Mutating a nanobody against TsaE

The target is the tRNA threonylcarbamoyladenosine biosynthesis protein TsaE from Pseudomonadota: MIVESTPDPVVVQAIVWQTEADTRAFARRLAAHPALRNAFIELHGELGAGKTTFVRHLLHALGVHGRIKSPTYAVVEPHEVADLHIWHFDFYRFDDPREWEDAGFRDIFASPGLKLAEWPEKATQYIPRADLAIKIEAMLDESRQVSLSAQTPLGRELLA

The starting nanobody, numbered sequentially rather than by an antibody scheme: EVQLVESGGGVVQPGGSLRLSCAASGSTISTALMAWYRQAPGKQRELVALITDSGNTYSADSVKGRFTISRVNAKDTVYLQMNSLRPEDTALYYCYMLKLIDGRLRSYWGQGTLVTVSS

Backbone model:
Amino acid sequence: MIVESTPDPVVVQAIVWQTEADTRAFARRLAAHPALRNAFIELHGELGAGKTTFVRHLLHALGVHGRIKSPTYAVVEPHEVADLHIWHFDFYRFDDPREWEDAGFRDIFASPGLKLAEWPEKATQYIPRADLAIKIEAMLDESRQVSLSAQTPLGRELLA
Amino acid sequence: EVQLVESGGGVVQPGGSLRLSCAASGSTISTALMAWYRQAPGKQRELVALITDSGNTYSADSVKGRFTISRVNAKDTVYLQMNSLRPEDTALYYCYMLKLIDGRLRSYWGQGTLVTVSS
């Protein structure tokens, strides 16, 4: 019997967030999906594109309270809601591979829970393949052009 | 020169408590991620607890509810309060600091303090 090996298909969608309310609505839809609780999401975009705004809406929808800011200095910020571990990374200042191993980030990514990474391109060689990659581009009219790339079965489930 | 010095380890009966301290010198901890790791005989080093510069914390499931990480930035010191100790908590406990220095992230490790839990 010959078993055919099929590569994981990548599903790409383009959407527009006209206002922050659209960002919030998208975040709330993702938060309602059970598969999110063990997903890895990459966030791409320039400074001010809306990565942290999206994360804030997502974390608030999951029940995290209070101020949410990107962990630029500590690289990672943990959150926990009802036994869900959430790890918010910001790799903007990341530049040395030894910090990856020393800080235990590999073990965090292997553990159960939601992982959110801003500036994932700064750690491309080390981070695992994301389930969903979200690219946000701010437009002159303050809307956001958003590209969603589902790279795993779990990521495709999140977009379904 | 940045140094992390752990103290507070020792031998304790099951159910007992210990408080580990880690004092940083040559650097402040106010903007750093601080953590405790442990390595038991024959096992890989594992994250026990961490605390960010914003004060958010994480504890591994194996120690949740029993161990509490805290920091006192004015003393450049991080603590691990260990309650309801069990024999499986026996390990060498390491302090860890991740800090941005001159635009680059740097990792620092202490030499470790031994905790032995035995009846």

None of these binders has been made or tested; all structures and binding effects are predictions.

The first mutant carries T52D and Y58W, both in CDR2. Relative to the starting design, our initial reference, it is predicted to bind far worse. In the reference, Thr52 hydrogen-bonds to target Glu77 and lies against Ala74 and Pro78, while Tyr58 rests on target Pro78, His85 and Trp87. The mutant cannot be placed reliably on the target. A carboxylate beside Glu77 may be repelled, and tryptophan may be too bulky, but the two effects cannot be separated.

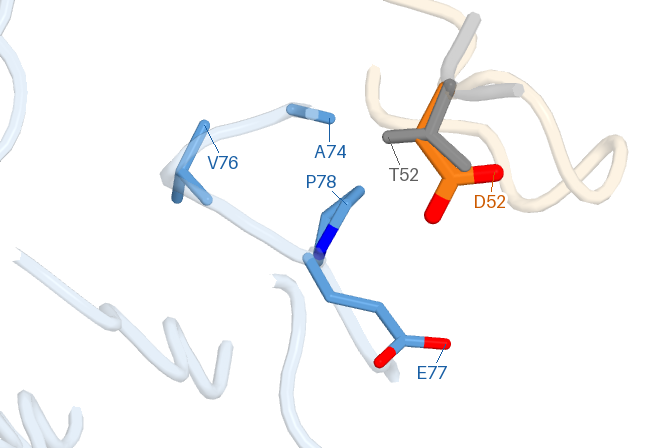
T52D beside target Ala74, Val76, Glu77 and Pro78, with the old side chain in gray, the new one in orange and target residues in blue. Dashes in these pictures mark polar contacts in a single prediction; the description keeps to bonds found in a majority of the models.

Modeling suggests that, upon T57K in CDR2, the binder retains about the same affinity. Threonine only grazes target Pro78, and lysine does likewise, so the position seems to contribute little. The reference is unchanged.

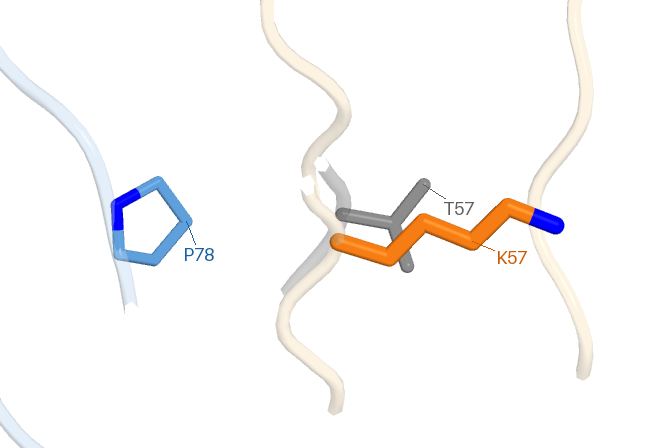
T57K with target Pro78.

Predicted affinity following T52E with the CDR3 mutation L98I decreases sharply. Thr52 had its hydrogen bond to target Glu77, and Leu98 lay against target Glu99; the mutant has no dependable binding mode. An acid at 52 again suggests repulsion, although the isoleucine could also be responsible. Neither is kept.

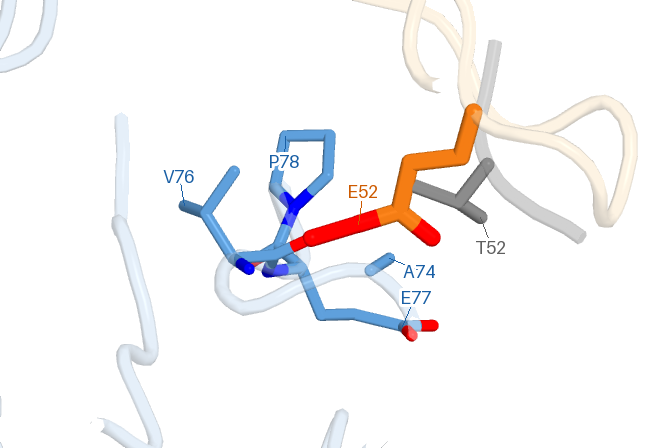
T52E near target Ala74, Val76, Glu77 and Pro78.

Relative to the reference, Y96F in CDR3 is expected to bind about the same. Phenylalanine still covers target Asp102 and Ala103 but lacks the hydroxyl that bonded to the Ala103 backbone. Elsewhere, binder Ser107 gains a hydrogen bond to Asp102, while binder Arg104 and Leu105 lose contact with target Asp95 and Phe94, respectively. The ring appears to matter more than its hydroxyl in this background. Tyr96 stays.

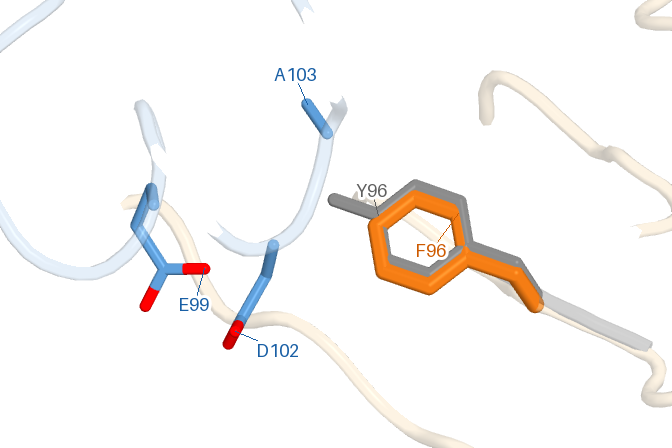
Y96F with target Glu99, Asp102 and Ala103.

Modeling suggests that, upon T57V and Y58V, the binder loses much of its affinity. No trustworthy complex emerges, so the new contacts are unknown. Thr57 hardly touched the target, whereas Tyr58 spanned target Pro78, His85 and Trp87. That makes the lost ring the likelier cause, though this pair does not isolate it. The mutant is dropped.

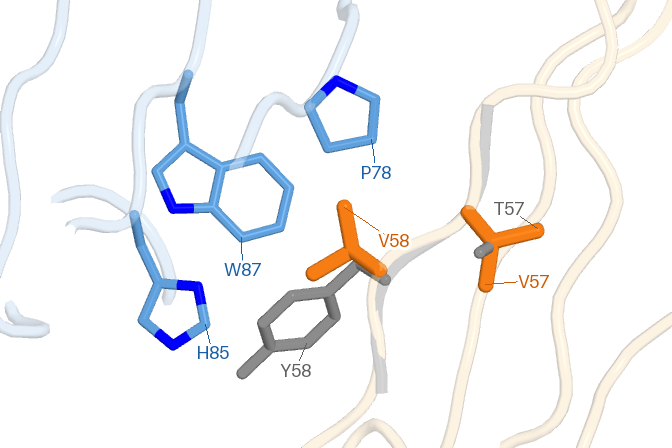
Y58V and T57V laid onto the earlier design's pose, with target Pro78, His85 and Trp87.

Predicted affinity following A32L in CDR1 increases greatly. Alanine made no lasting contact, but leucine reaches Tyr73 and Ala74 in a target loop, plausibly burying nonpolar surface that the methyl group could not. The framework also settles differently: Tyr37 meets target Asp107, Arg45 forms a salt bridge with that aspartate, and Leu47 touches target Ile108. Binder Leu33 leaves Ala74, Tyr37 loses its bond to the target Ala103 backbone, and binder Asp53 no longer sits near the like charge of Glu77. This mutant becomes the reference.

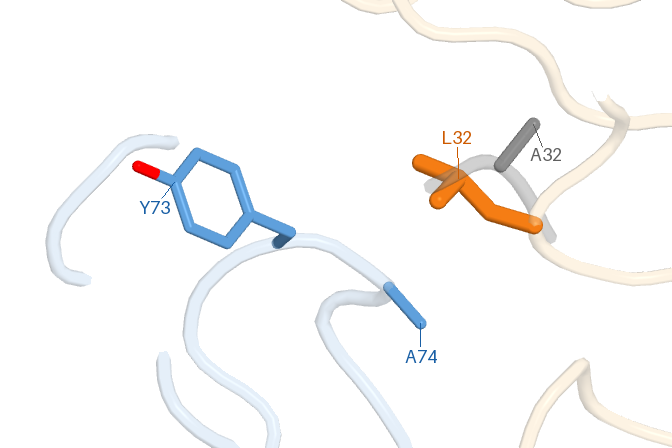
A32L with target Tyr73 and Ala74.

Relative to the new reference, the mutant combining T57K with L105Y in CDR3 is predicted to bind better. Lys57 merely brushes target Pro78, as threonine did. Leu105 only skimmed target Tyr73, Val75, Glu99 and Phe105, whereas tyrosine fits against Tyr73, Val75, Arg93, Phe94 and Glu99 and hydrogen-bonds to the backbone of Thr72 and Tyr73. Since T57K alone was neutral earlier, the gain likely comes from a larger ring with a polar tip filling this site. Both mutations carry forward.

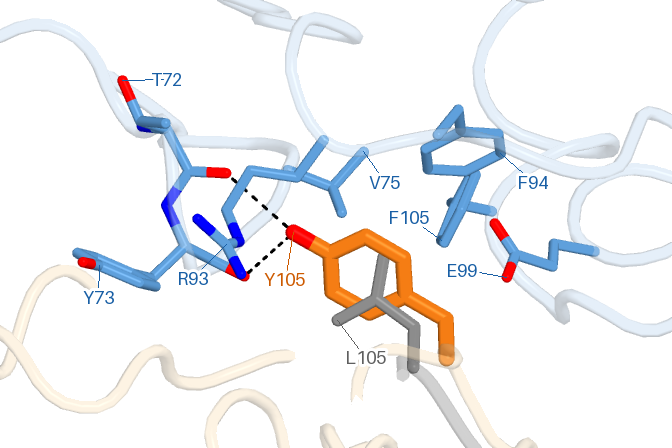
L105Y among target Thr72, Tyr73, Val75, Arg93, Phe94, Glu99 and Phe105.

Modeling suggests that, upon Y96E and S107A in CDR3, the binder loses a great deal of affinity. Tyr96 lay on target Ala103 and Gly104 and bonded to the Gly104 backbone; glutamate scarcely reaches either. Ala107 still touches target Asp102 but gives up serine's bond to its backbone, and its own backbone bonds to target Glu99. Binder Tyr37 and Arg45 lose hold of target Asp107, and new CDR3 contacts with target Arg93, Asp95 and Asp96 do not compensate. Replacing a ring with an acid beside this acidic helix is a plausible cause, with the serine's share unresolved. The reference stands.

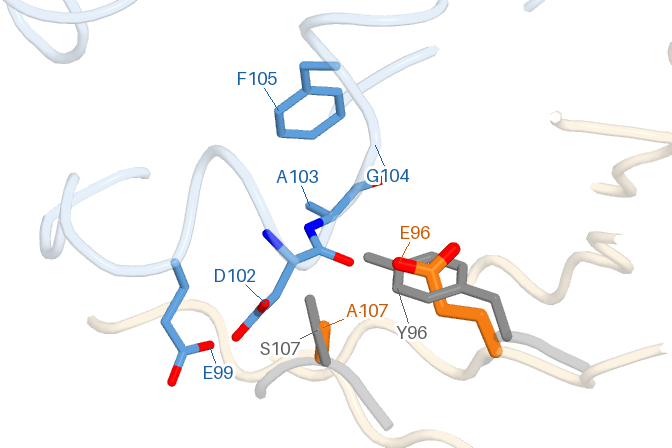
Y96E and S107A with target Glu99, Asp102, Ala103, Gly104 and Phe105.

Predicted affinity following T31V in CDR1 and T52S in CDR2 increases. Neither threonine nor valine at 31 steadily touches the target. Ser52 keeps the hydrogen bond to target Glu77 while shedding threonine's packing against it. Binder Leu33 now reaches target Val76, and Ser107 loses its bond to the target Asp102 backbone. A smaller hydroxyl side chain may let the loops sit more comfortably, but the contacts do not clearly explain the gain or assign it to either mutation. This is the new reference.

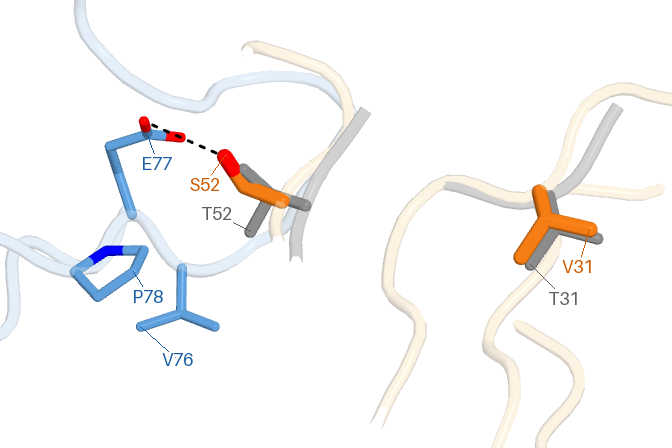
T52S and T31V with target Val76, Glu77 and Pro78.

Relative to that reference, S54R with Y58H, both in CDR2, is expected to bind far worse. Arg54 trades serine's hydrogen bond to target Glu77 for packing against it and bonds to the backbone of target Lys69 and Ser70. His58 keeps tyrosine's three partners and adds hydrogen bonds to target Glu80 and His85. Among other shifts, binder Tyr37, Asn56 and Leu98 lose contacts with target Gly104, Pro78 and Val75, respectively. The new polar contacts may come at the cost of the wider fit. Both mutations are discarded.

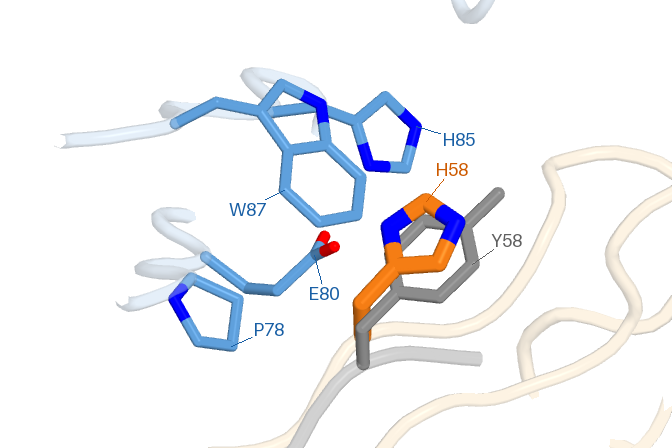
Y58H with target Pro78, Glu80, His85 and Trp87.

Modeling suggests that, upon L98I alone, the binder loses much of its affinity. Leucine touches both target Val75 and Phe105; isoleucine keeps only Phe105. The two are equal in size, so branching nearer the backbone presumably spoils the fit. This mutation may therefore have contributed to the earlier result with T52E. Leu98 stays.

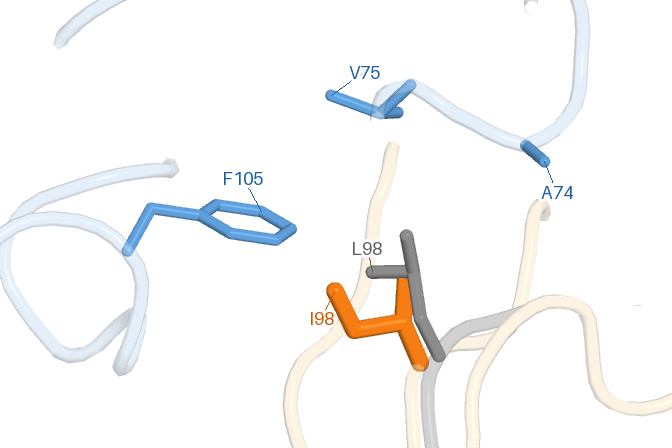
L98I with target Ala74, Val75 and Phe105.

Predicted affinity following the reversion L32A together with S54G decreases steeply. Alanine gives up leucine's contacts with target Tyr73 and Ala74, and glycine cannot make serine's bond to target Glu77. Farther away, binder Leu47 leaves target Trp87, while Tyr96 and Trp109 lose their bonds to the backbone of target Gly104 and Asp102, respectively. The result agrees with the earlier benefit of Leu32, though the glycine may add to the loss. The reference is retained.

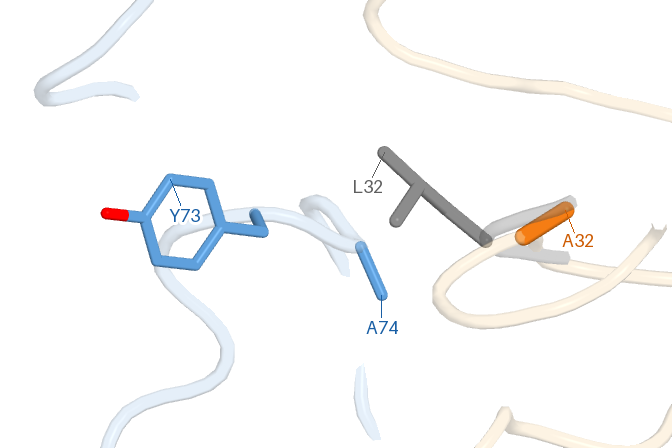
L32A with target Tyr73 and Ala74.

Relative to the reference, Y58Q with Y105D is predicted to bind far worse. Tyr58 covered target Pro78, His85 and Trp87, and Tyr105 was anchored among target Tyr73, Val75, Arg93, Phe94 and Glu99. Without them the model finds no convincing placement. Smaller polar side chains likely cannot replace that surface, and aspartate may also be repelled by Glu99. Neither mutation is adopted.

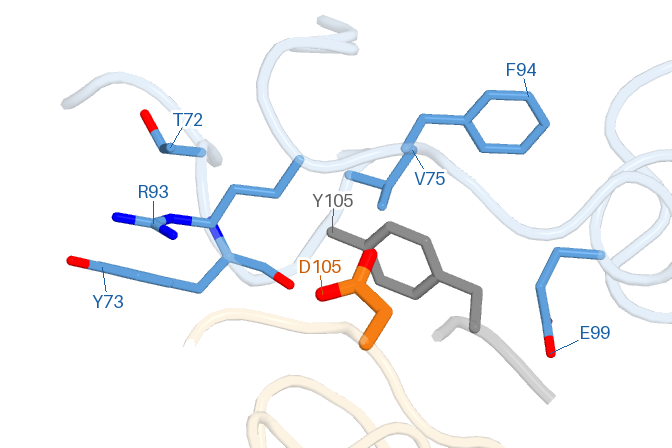
Y105D with target Thr72, Tyr73, Val75, Arg93, Phe94 and Glu99.

Modeling suggests that, upon Y58V alone, the binder loses affinity. Valine still touches target Pro78, His85 and Trp87, but presumably covers them less fully than tyrosine. Binder Asn56 loses its bond to the Pro78 backbone. New links from binder Ser59 to His85, and from Lys64 to target Ala82 and Asp83, do not make up the difference. Tyr58 stays.

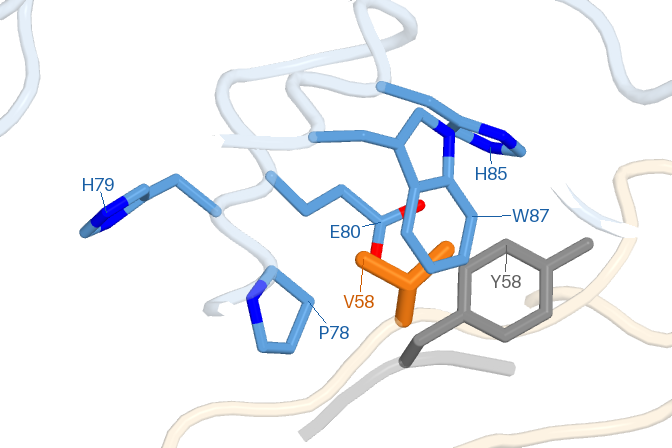
Y58V with target Pro78, His79, Glu80, His85 and Trp87.

Predicted affinity following D53Y in CDR2 and G103Y in CDR3 decreases. Asp53 sits near the like charge of target Glu77; tyrosine removes that charge but only grazes Ala74 and Glu77. Position 103 has no stable target contact with either residue. The contacts leave the loss unexplained, though replacing glycine could restrict the loop. The reference is unchanged.

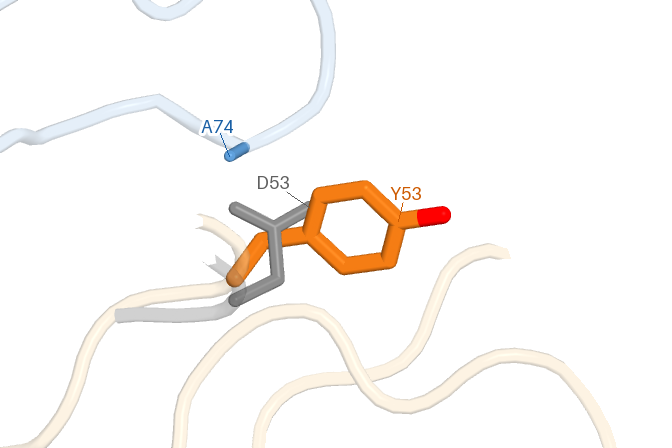
D53Y with target Ala74.

The best design overall carries T31V, A32L, T52S, T57K and L105Y. It is predicted to bind far better than the start, with a confidently modeled interface. Its sequence is: EVQLVESGGGVVQPGGSLRLSCAASGSTISVLLMAWYRQAPGKQRELVALISDSGNKYSADSVKGRFTISRVNAKDTVYLQMNSLRPEDTALYYCYMLKLIDGRYRSYWGQGTLVTVSS

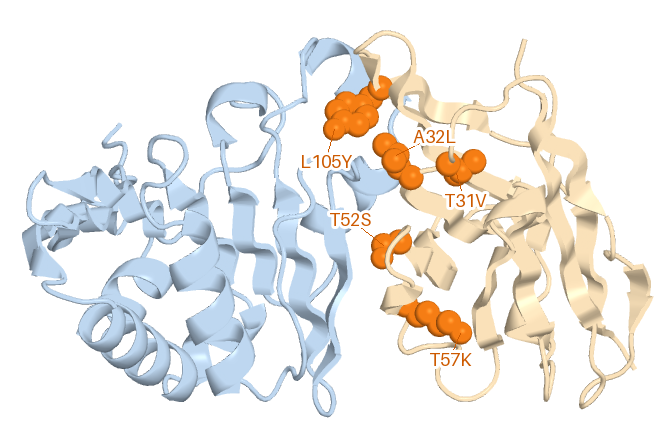
The final complex, with the target in pale blue, the binder in pale orange and side chains that differ from the start as orange spheres.

The predictions favor a binder that covers the target's Tyr73–Val75 loop with well-fitted side chains: leucine at 32 against Tyr73 and Ala74, leucine rather than isoleucine at 98 against Val75 and Phe105, and tyrosine at 105, which combines broad packing with backbone hydrogen bonds. Along the target's strands, they favor small neutral hydrogen-bond donors facing Glu77, namely Ser52, Ser54 and Asn56, and tyrosine at 58 over Pro78, His85 and Trp87. Beside target Ala103 and Gly104 they favor an aromatic ring at 96, supported in the model by framework Tyr37, Trp109 and the salt bridge from Arg45 to target Asp107. Position 57 tolerates threonine or lysine.

The predictions disfavor shrinking the side chains at 32 or 58. Every mutant with a new acid at 52, 96 or 105, each near a target carboxylate, is also predicted to bind far worse, although each carried a second mutation. Extra hydrogen bonds or added bulk are no guarantee of a predicted gain, and appear to help when the rest of the interface stays well seated.